# Mutating a minibinder against a maleylpyruvate isomerase domain protein

The target is a mycothiol-dependent maleylpyruvate isomerase metal-binding domain-containing protein from the Terrabacteria group.

Target sequence: MDPIADLVRALDQTGRVIAAVLPGQATLPTPCRSWDVRALVAHIVDEVHQFAVVTAGGKRHPAGDLGPDWSAAYQAAADELVAAWRAPGALDRKIRLPFGEVPASWTIDQQLAELVIHAWDVAKATGQPTDLDPALGERALRWGHANLKPEFRGDEADGQHIGPEVSVPEDAPLYDRVAAFGGRDPR

Starting binder, the first template: SIGDFETLVKMAARAVRDNGYDFDEIYDFLSEMGFSDKTIKYILRKAKKRLDNNDDDDDDDEEEER

A model of the two together, with the target as the first chain:
């Protein structure tokens, strides 16, 4: 069984959503209130690159500009991340995140959850379908509920980060629940 | 699991001492993960206290709480 198969699928899903953004949509608002679509895509590309650096054993550091070809920049970062996980020993070592060392399995799930939530953000902002891959959404929710307890998240939003969990009906569609967990209003 | 404040405080103190991260870098990462400003400041204040006291257990974090 491939330990990063779902992460690869999450990377592919996010890439397809980014590729479907139209040129006139770059300045649309997103669920991340501080970011328009361009800024959100720039954040995603930078984040995937930073995931790759940390997974490869390097230290997180600021990344460069997004550039004019968003899909090419995203794909390059995604390829780096996959290569980092495929490198010998990557799955057996603890990953040195800024706040501390965590197992590879925990890190894979954190990266997957971030990609799932941000794929929804881009899809929502650009009028694409938001009923994304259900297995990925369920996995992201399981990790999120286990690791992001309410007392960690507080009661304020700063407009660029995951905010306090939003209430939705228990029988809401899966990706409404994913968005709500991430502090977004899915309506 | 990183599911409690005491574990996070110990991890952050070790990350500063051993892995070359500073408090701003830790703040930024936790903020991106969805931690509130208040929570991060609490964690970092306690981590700094731990570092100032030179009271870090690198190898066994269950036993040093006794």
């Amino acid at each position: 069984m491939d330990p990063i198969a779902d992460l690869v699928r999450a990377l592919d899903q996010t890439g397809r959503v980014i590729a479907a953004v139209l040129p006139g949509q770059a300045t649309l608002p997103t669920p991340c209130r501080s970011w328009d679509v361009r800024a959100l895509v720039a954040h995603i590309v930078d984040e995937v690159h930073q995931f790759a650096v940390v997974t490869a054993g390097g230290k997180r550091h600021p990344a460069g500009d997004l550039g004019p070809d968003w899909s090419a920049a995203y794909q390059a970062a995604a390829d780096e991340l996959v290569a980092a996980w495929r490198a010998p020993g990557a799955l057996d070592r603890k990953i040195r995140l800024p706040f501390g060392e965590v197992p590879a399995s925990w890190t894979i799930d954190q990266q997957l959850a971030e990609l799932v939530i941000h794929a929804w953000d881009v899809a929502k902002a650009t009028g694409q379908p938001t009923d994304l891959d259900p297995a990925l959404g369920e996995r992201a929710l399981r990790w999120g509920h286990a690791n992001l307890k309410p007392e960690f998240r507080g009661d304020e939003a700063d407009g660029q980060h995951i905010g306090p969990e939003v209430s939705v009906p228990e029988d809401a569609p899966l990706y409404d629940r994913v968005a709500a967990f991430g502090g977004r209003d899915p309506r | 699991s990183i599911g409690d404040f005491e574990t996070l405080v110990k991890m952050a103190a070790r990350a500063v001492r051993d892995n070359g991260y500073d408090f701003d870098e830790i703040y930024d990462f936790l903020s991106e993960m969805g931690f509130s400003d208040k929570t991060i400041k609490y964690i970092l204040r306690k981590a700094k206290k731990r570092l100032d006291n030179n009271d870090d257990d690198d190898d066994d974090d269950e036993e040093e709480e006794r």

All structures and changes in binding described here are computed, not measured.

## p.Asp4Glu/p.Ala15Ser/p.Asn19His

What do these mutations in and before the binder's first helix do?

Result: Predicted binding is stronger, and this mutant becomes the template. Ser15 adds a hydrogen bond to the backbone of target Pro98, which alanine's side chain cannot make. His19 trades asparagine's hydrogen bond with target Glu101 for packing against it, and still rests on Arg96. Binder position 4 only grazes the target either way. The gain plausibly comes from positions 15 and 19, though neither is isolated.

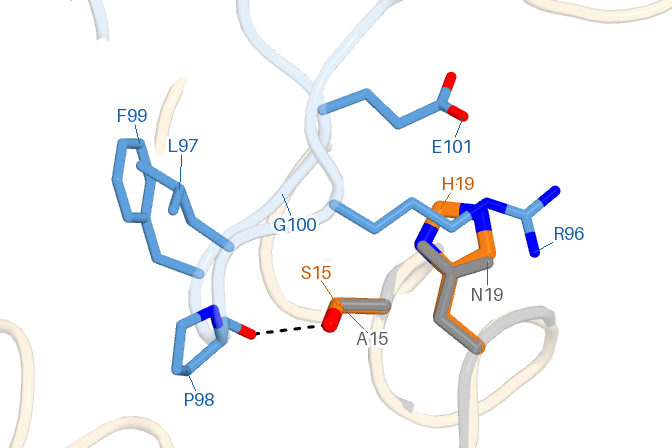
p.Ala15Ser/p.Asn19His beside target Arg96 through Glu101, with old side chains gray, new ones orange and target residues blue. Each close-up shows one of several predicted models, with close polar atoms joined by dashes; the discussion ignores those that don't recur across predictions.

## p.Ser31Ala/p.Ser36Trp

How does the binder fare with two serines replaced, in helix 2 and the following loop?

Result: It is far less likely to bind, by the model, and has no reliable pose. Ser31 hardly meets the target, whereas Ser36 shares a backbone hydrogen bond with target Phe152 and lies against Arg153. Tryptophan may be too bulky there.

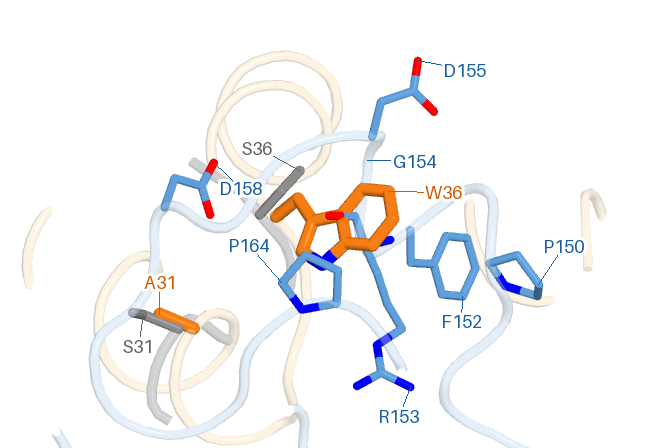
p.Ser31Ala/p.Ser36Trp overlaid on the template's pose, near target Phe152, Arg153 and Asp158.

## p.Ser15Asn/p.Gly20Trp/p.Leu30Ile

What follows from two larger side chains and a leucine isomer?

Result: Predicted affinity decreases sharply. Asn15 keeps the hydrogen bond to target Pro98 and adds Arg96 and Leu97 as partners, while Ile30 still touches Phe99. Trp20 settles on target Arg96, and binder His19 loses Arg96 and Glu101. These contacts do not account for so large a drop.

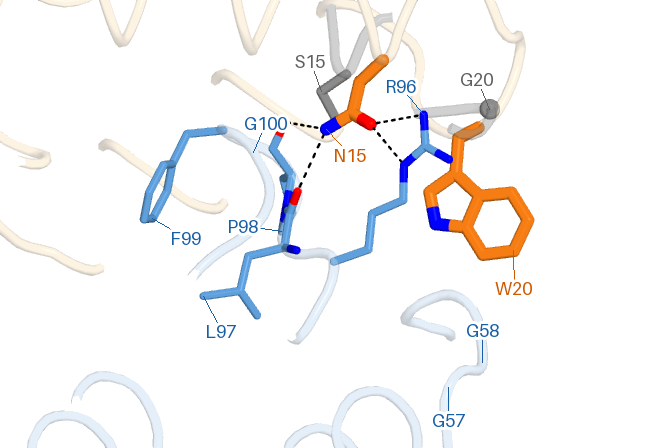
p.Ser15Asn/p.Gly20Trp near target Arg96, Leu97 and Pro98.

## p.Tyr21Asn/p.Phe29Tyr

What happens when a loop loses its aromatic ring and helix 2 gains a hydroxyl?

Result: This is a much poorer predicted binder. Tyr21 lies against target Lys59, Leu97 and Pro98; Asn21 offers only a hydrogen bond to the Pro98 backbone, and neighboring binder contacts fall away. Tyr29 keeps phenylalanine's packing and hydrogen-bonds to target Gln110, so the missing ring is the likelier cause.

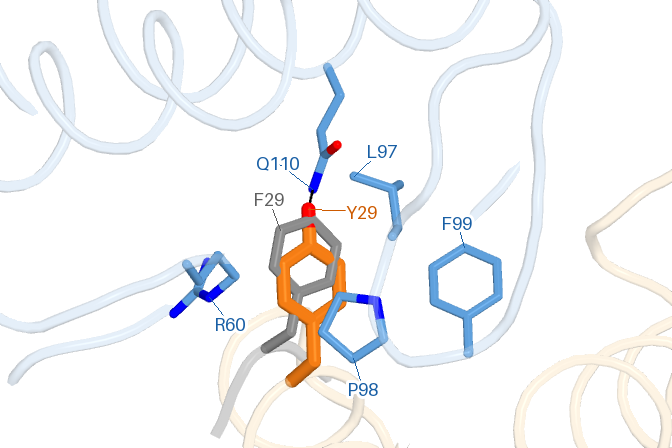
p.Phe29Tyr among target Arg60, Leu97, Pro98, Phe99 and Gln110.

## p.His19Leu/p.Tyr21Asn/p.Phe29Tyr

How does the same pair perform with leucine at position 19?

Result: Predicted binding is far weaker than the template's, and now no convincing pose emerges. Only p.His19Leu separates this mutant from the previous one, suggesting that polar histidine suits the charged target residues Arg96 and Glu101 better than leucine does.

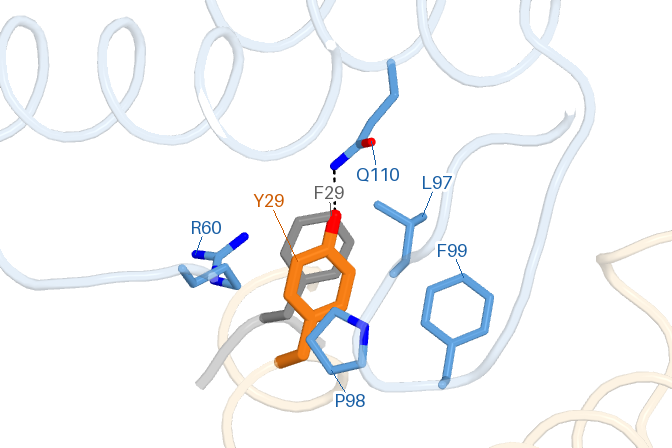
p.Phe29Tyr with target Arg60, Leu97 through Phe99, and Gln110.

## p.Ile2Val/p.Tyr21Trp/p.Ser36His

What do substitutions in three separate binder loops do?

Result: Predicted affinity decreases steeply, leaving the pose uncertain. Valine shortens a side chain that reaches target Val102 and Trp106, tryptophan enlarges the ring beside Leu97 and Pro98, and histidine puts a ring beside Arg153. Any of them could spoil the fit.

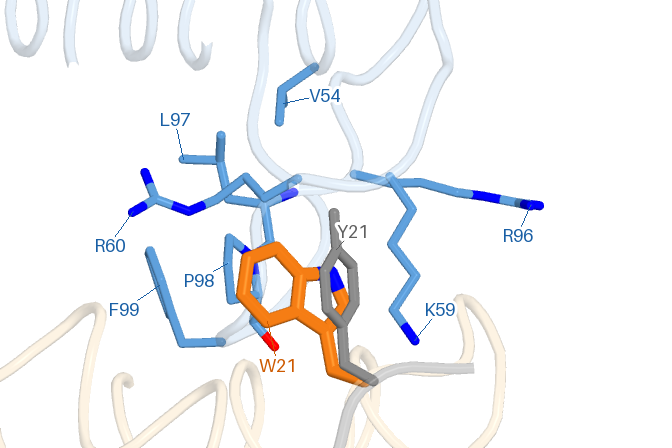
p.Tyr21Trp overlaid on the template's pose, near target Lys59, Leu97 and Pro98.

## p.Ser15Ala/p.Leu30Asp

What if alanine returns to helix 1 and an acid enters helix 2?

Result: By the model, the mutant is much less likely to bind, with no dependable pose. Ala15 removes the hydroxyl that bonds to target Pro98, but the starting design docks with alanine there. Asp30 is more suspect, since it replaces leucine's hydrophobic contact with target Phe99 by a charge that is costly to bury.

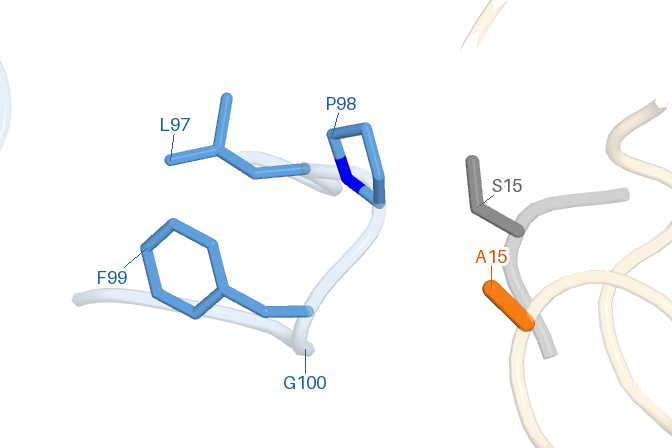
p.Ser15Ala beside target Leu97 through Gly100.

## p.Phe5Leu/p.Gly20Tyr/p.Phe35Met

How does removing two aromatic rings and adding another affect the binder?

Result: Predicted binding is about the same, and the template stays. Leu5 and Met35 still touch target Phe152, though they give up Glu151 and Leu148 respectively. Met35 adds a backbone hydrogen bond to target Gln160. Tyr20 engages target Arg96 while His19 loses its contacts, so neither that loss nor bulk at position 20 alone explains the earlier Trp20 mutant.

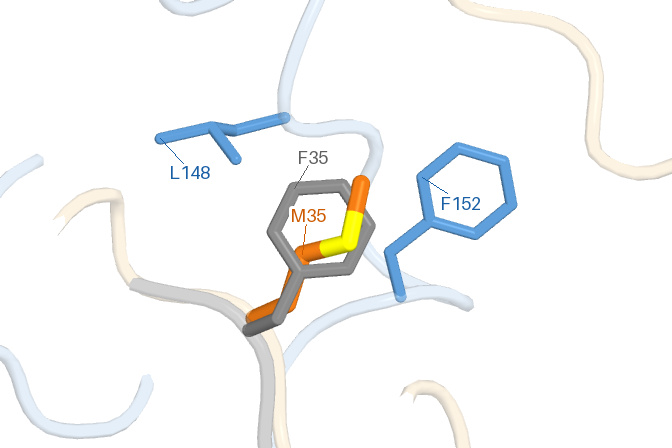
p.Phe35Met beside target Leu148 and Phe152.

## p.Tyr21His/p.Phe29Met/p.Met33Asn

What comes of changing Tyr21 along with two hydrophobic residues of helix 2?

Result: Predicted binding is much weaker, and the model cannot place the binder reliably. Tyr21 and Phe29 flank target Leu97 and Pro98 in the template, and Met33 touches Trp106. Smaller or more polar replacements probably cover this hydrophobic surface poorly.

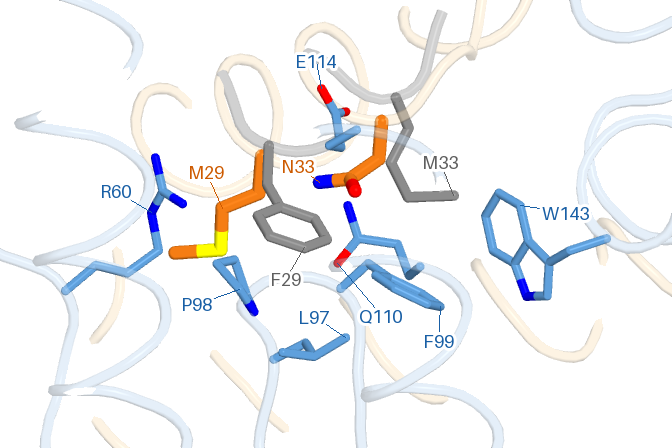
p.Phe29Met/p.Met33Asn overlaid on the template's pose, near target Leu97, Phe99, Gln110 and Trp143.

## p.Phe29Tyr/p.Met33Leu/p.Thr39Glu

What do two conservative swaps and an acid in helix 3 bring?

Result: The mutant is a far poorer predicted binder, without a trustworthy pose. Thr39 touches target Phe152 and hydrogen-bonds to the backbone of Glu151 and Phe152; glutamate there might be repelled by Glu151. Branched Leu33 may also fit less well than flexible methionine beside target Trp106.

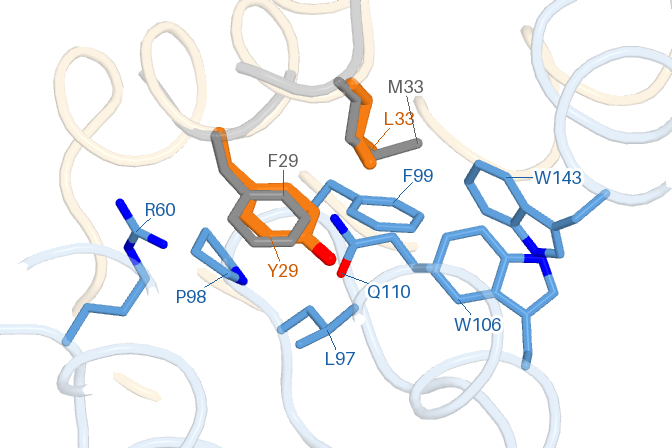
p.Phe29Tyr/p.Met33Leu overlaid on the template's pose, near target Arg60, Phe99 and Trp106.

## p.Tyr21Asp/p.Glu32Arg

What is the effect of one new acid and one charge reversal?

Result: Predicted affinity decreases greatly. Asp21 forms a salt bridge with target Arg96 but abandons tyrosine's packing on Lys59, Leu97 and Pro98. Arg32 replaces the salt bridge to target Arg60 with a like-charge encounter. The new ion pair apparently cannot repay these losses.

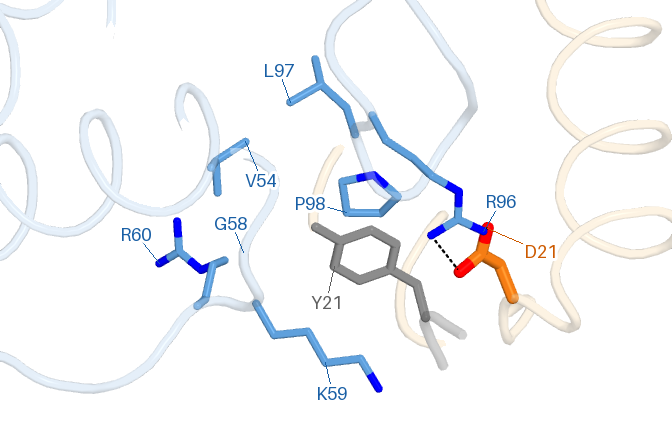
p.Tyr21Asp near target Lys59, Arg96, Leu97 and Pro98.

## p.Phe29Tyr/p.Thr39Ile

How does Tyr29 fare when paired with isoleucine in helix 3?

Result: Predicted affinity is essentially unchanged, so the template is kept. Tyr29 retains its packing and hydrogen-bonds to target Gln110. Ile39 loses threonine's hydrogen bonds but still touches target Phe152. Tyr29 thus seems tolerated, which points to its partner mutations in the earlier drops.

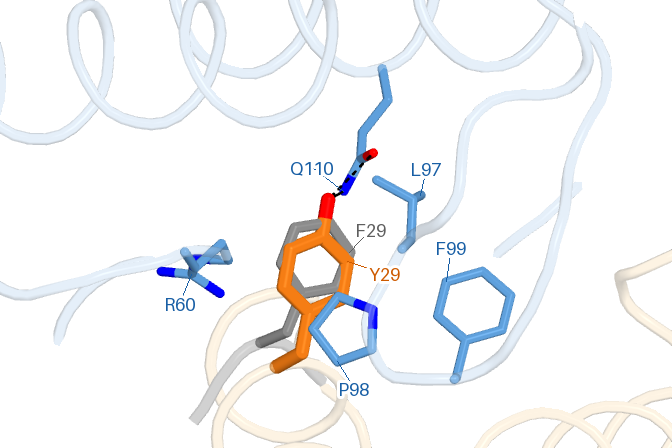
p.Phe29Tyr surrounded by target Arg60, Leu97, Pro98, Phe99 and Gln110.

## p.Glu4Arg/p.Phe35Gln/p.Asp37Asn

What happens with a charge reversal near the N-terminus and two amides around the start of helix 3?

Result: The model finds the mutant far less likely to bind and gives no firm pose. Glu4 scarcely reaches the target, and Asp37 lies against target Asp158. Phe35 covers target Leu148 and Phe152; since methionine is tolerated there, glutamine's polarity is a plausible cause.

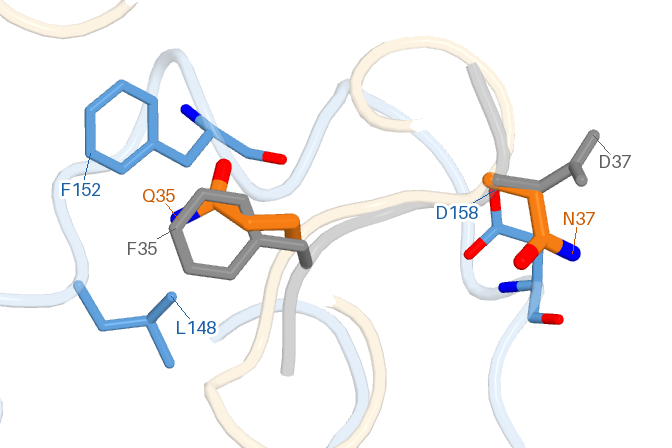
p.Phe35Gln/p.Asp37Asn overlaid on the template's pose, near target Leu148, Phe152 and Asp158.

## p.Gly3Leu/p.Phe5Pro

What do leucine in the N-terminal loop and proline at the start of helix 1 do?

Result: This is a better predicted binder, and it becomes the template. Gly3 only brushes the target, whereas Leu3 packs against target Phe99, Trp106 and Asn147, and binder Ile2 gains Phe99 and Pro103. Pro5 keeps contact with target Phe152 and may steady the helix's first turn. The added hydrophobic burial probably helps, though the mutations are not separated.

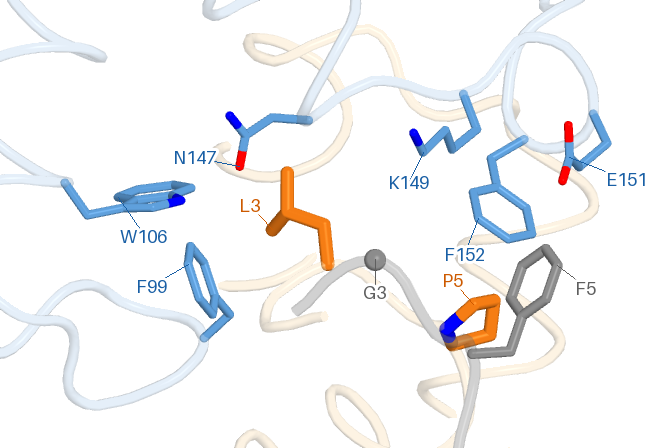
p.Gly3Leu/p.Phe5Pro near target Phe99, Trp106, Asn147 and Phe152.

## p.Asp18Glu/p.Tyr21Asn/p.Thr39Ile

How does the new template respond to these three mutations?

Result: Predicted binding is weaker. Binder position 18 makes no lasting target contact either way, and Ile39 packs on target Phe152, which threonine now only skims. Asn21 again trades the ring's packing for a hydrogen bond to target Pro98, while binder His19, Gly20 and Leu30 lose contacts. That trade most likely explains the decline.

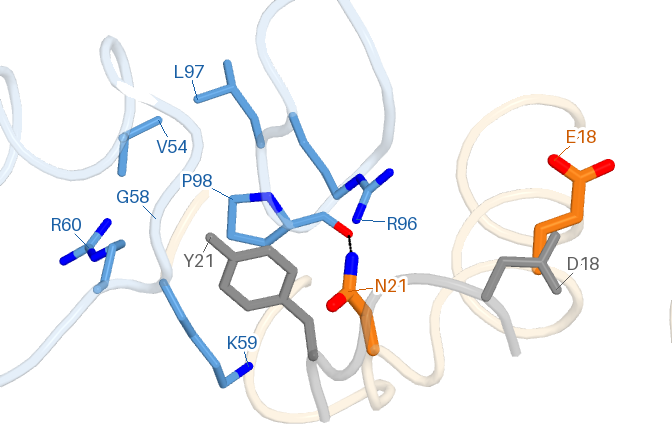
p.Asp18Glu/p.Tyr21Asn near target Lys59, Arg96, Leu97 and Pro98.

## p.Glu32Arg/p.Thr39Ile

What does the charge reversal at position 32 do alongside Ile39?

Result: Predicted binding holds roughly level, and the template stands. Glu32 pairs with target Arg60 but sits near Glu47; Arg32 pairs with Asp46 and Glu47 but sits near Arg60. Each charge seems to meet both attraction and repulsion. Ile39 again touches target Phe152. This also suggests that Asp21 drove the earlier drop with Arg32.

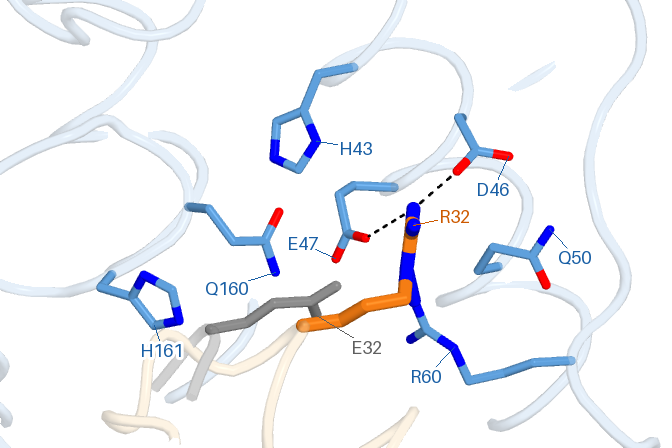
p.Glu32Arg among target Asp46, Glu47, Arg60 and His161.

## The final design

The best design carries p.Gly3Leu/p.Asp4Glu/p.Phe5Pro/p.Ala15Ser/p.Asn19His. It is a far better predicted binder than the start, with a confidently modelled interface.

Final sequence: SILEPETLVKMAARSVRDHGYDFDEIYDFLSEMGFSDKTIKYILRKAKKRLDNNDDDDDDDEEEER

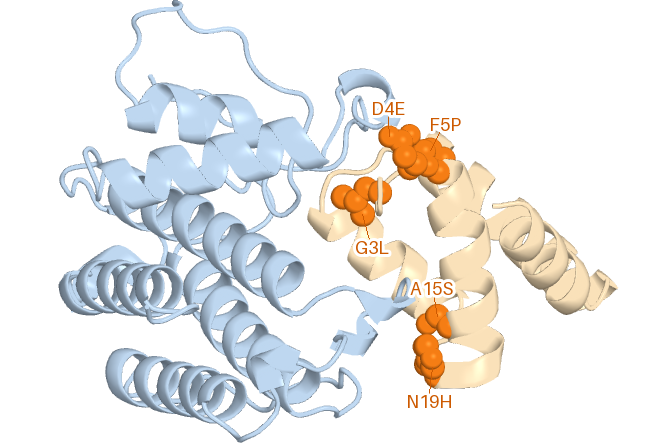
The final complex, with the target pale blue, the binder pale orange and side chains that differ from the start as orange spheres.

## What this target wants from a binder

The predictions favor hydrophobic cover around target Leu97, Pro98 and Phe99, supplied by binder Leu8, Met11, Tyr21, Ile26, Phe29 and Leu30. Ile2 and Leu3 extend it to target Trp106. Tyr21 looks especially important: every mutant replacing it has weaker predicted binding, although each carries other mutations too. Position 29 appears to accept phenylalanine or tyrosine.

Around that core, the model favors a small hydrogen-bond donor at binder position 15, histidine at 19, and a nonpolar side chain at 35 against target Phe152. Binder Glu25 pairs with target Lys59, while position 32 seems to accept either charge.

The predictions argue against charged or strongly polar residues at binder positions 30 and 35, rings in place of Ser36, and, tentatively, replacing Met33 or putting an acid at 39. Above all, they discourage giving up snug packing for a new hydrogen bond or salt bridge.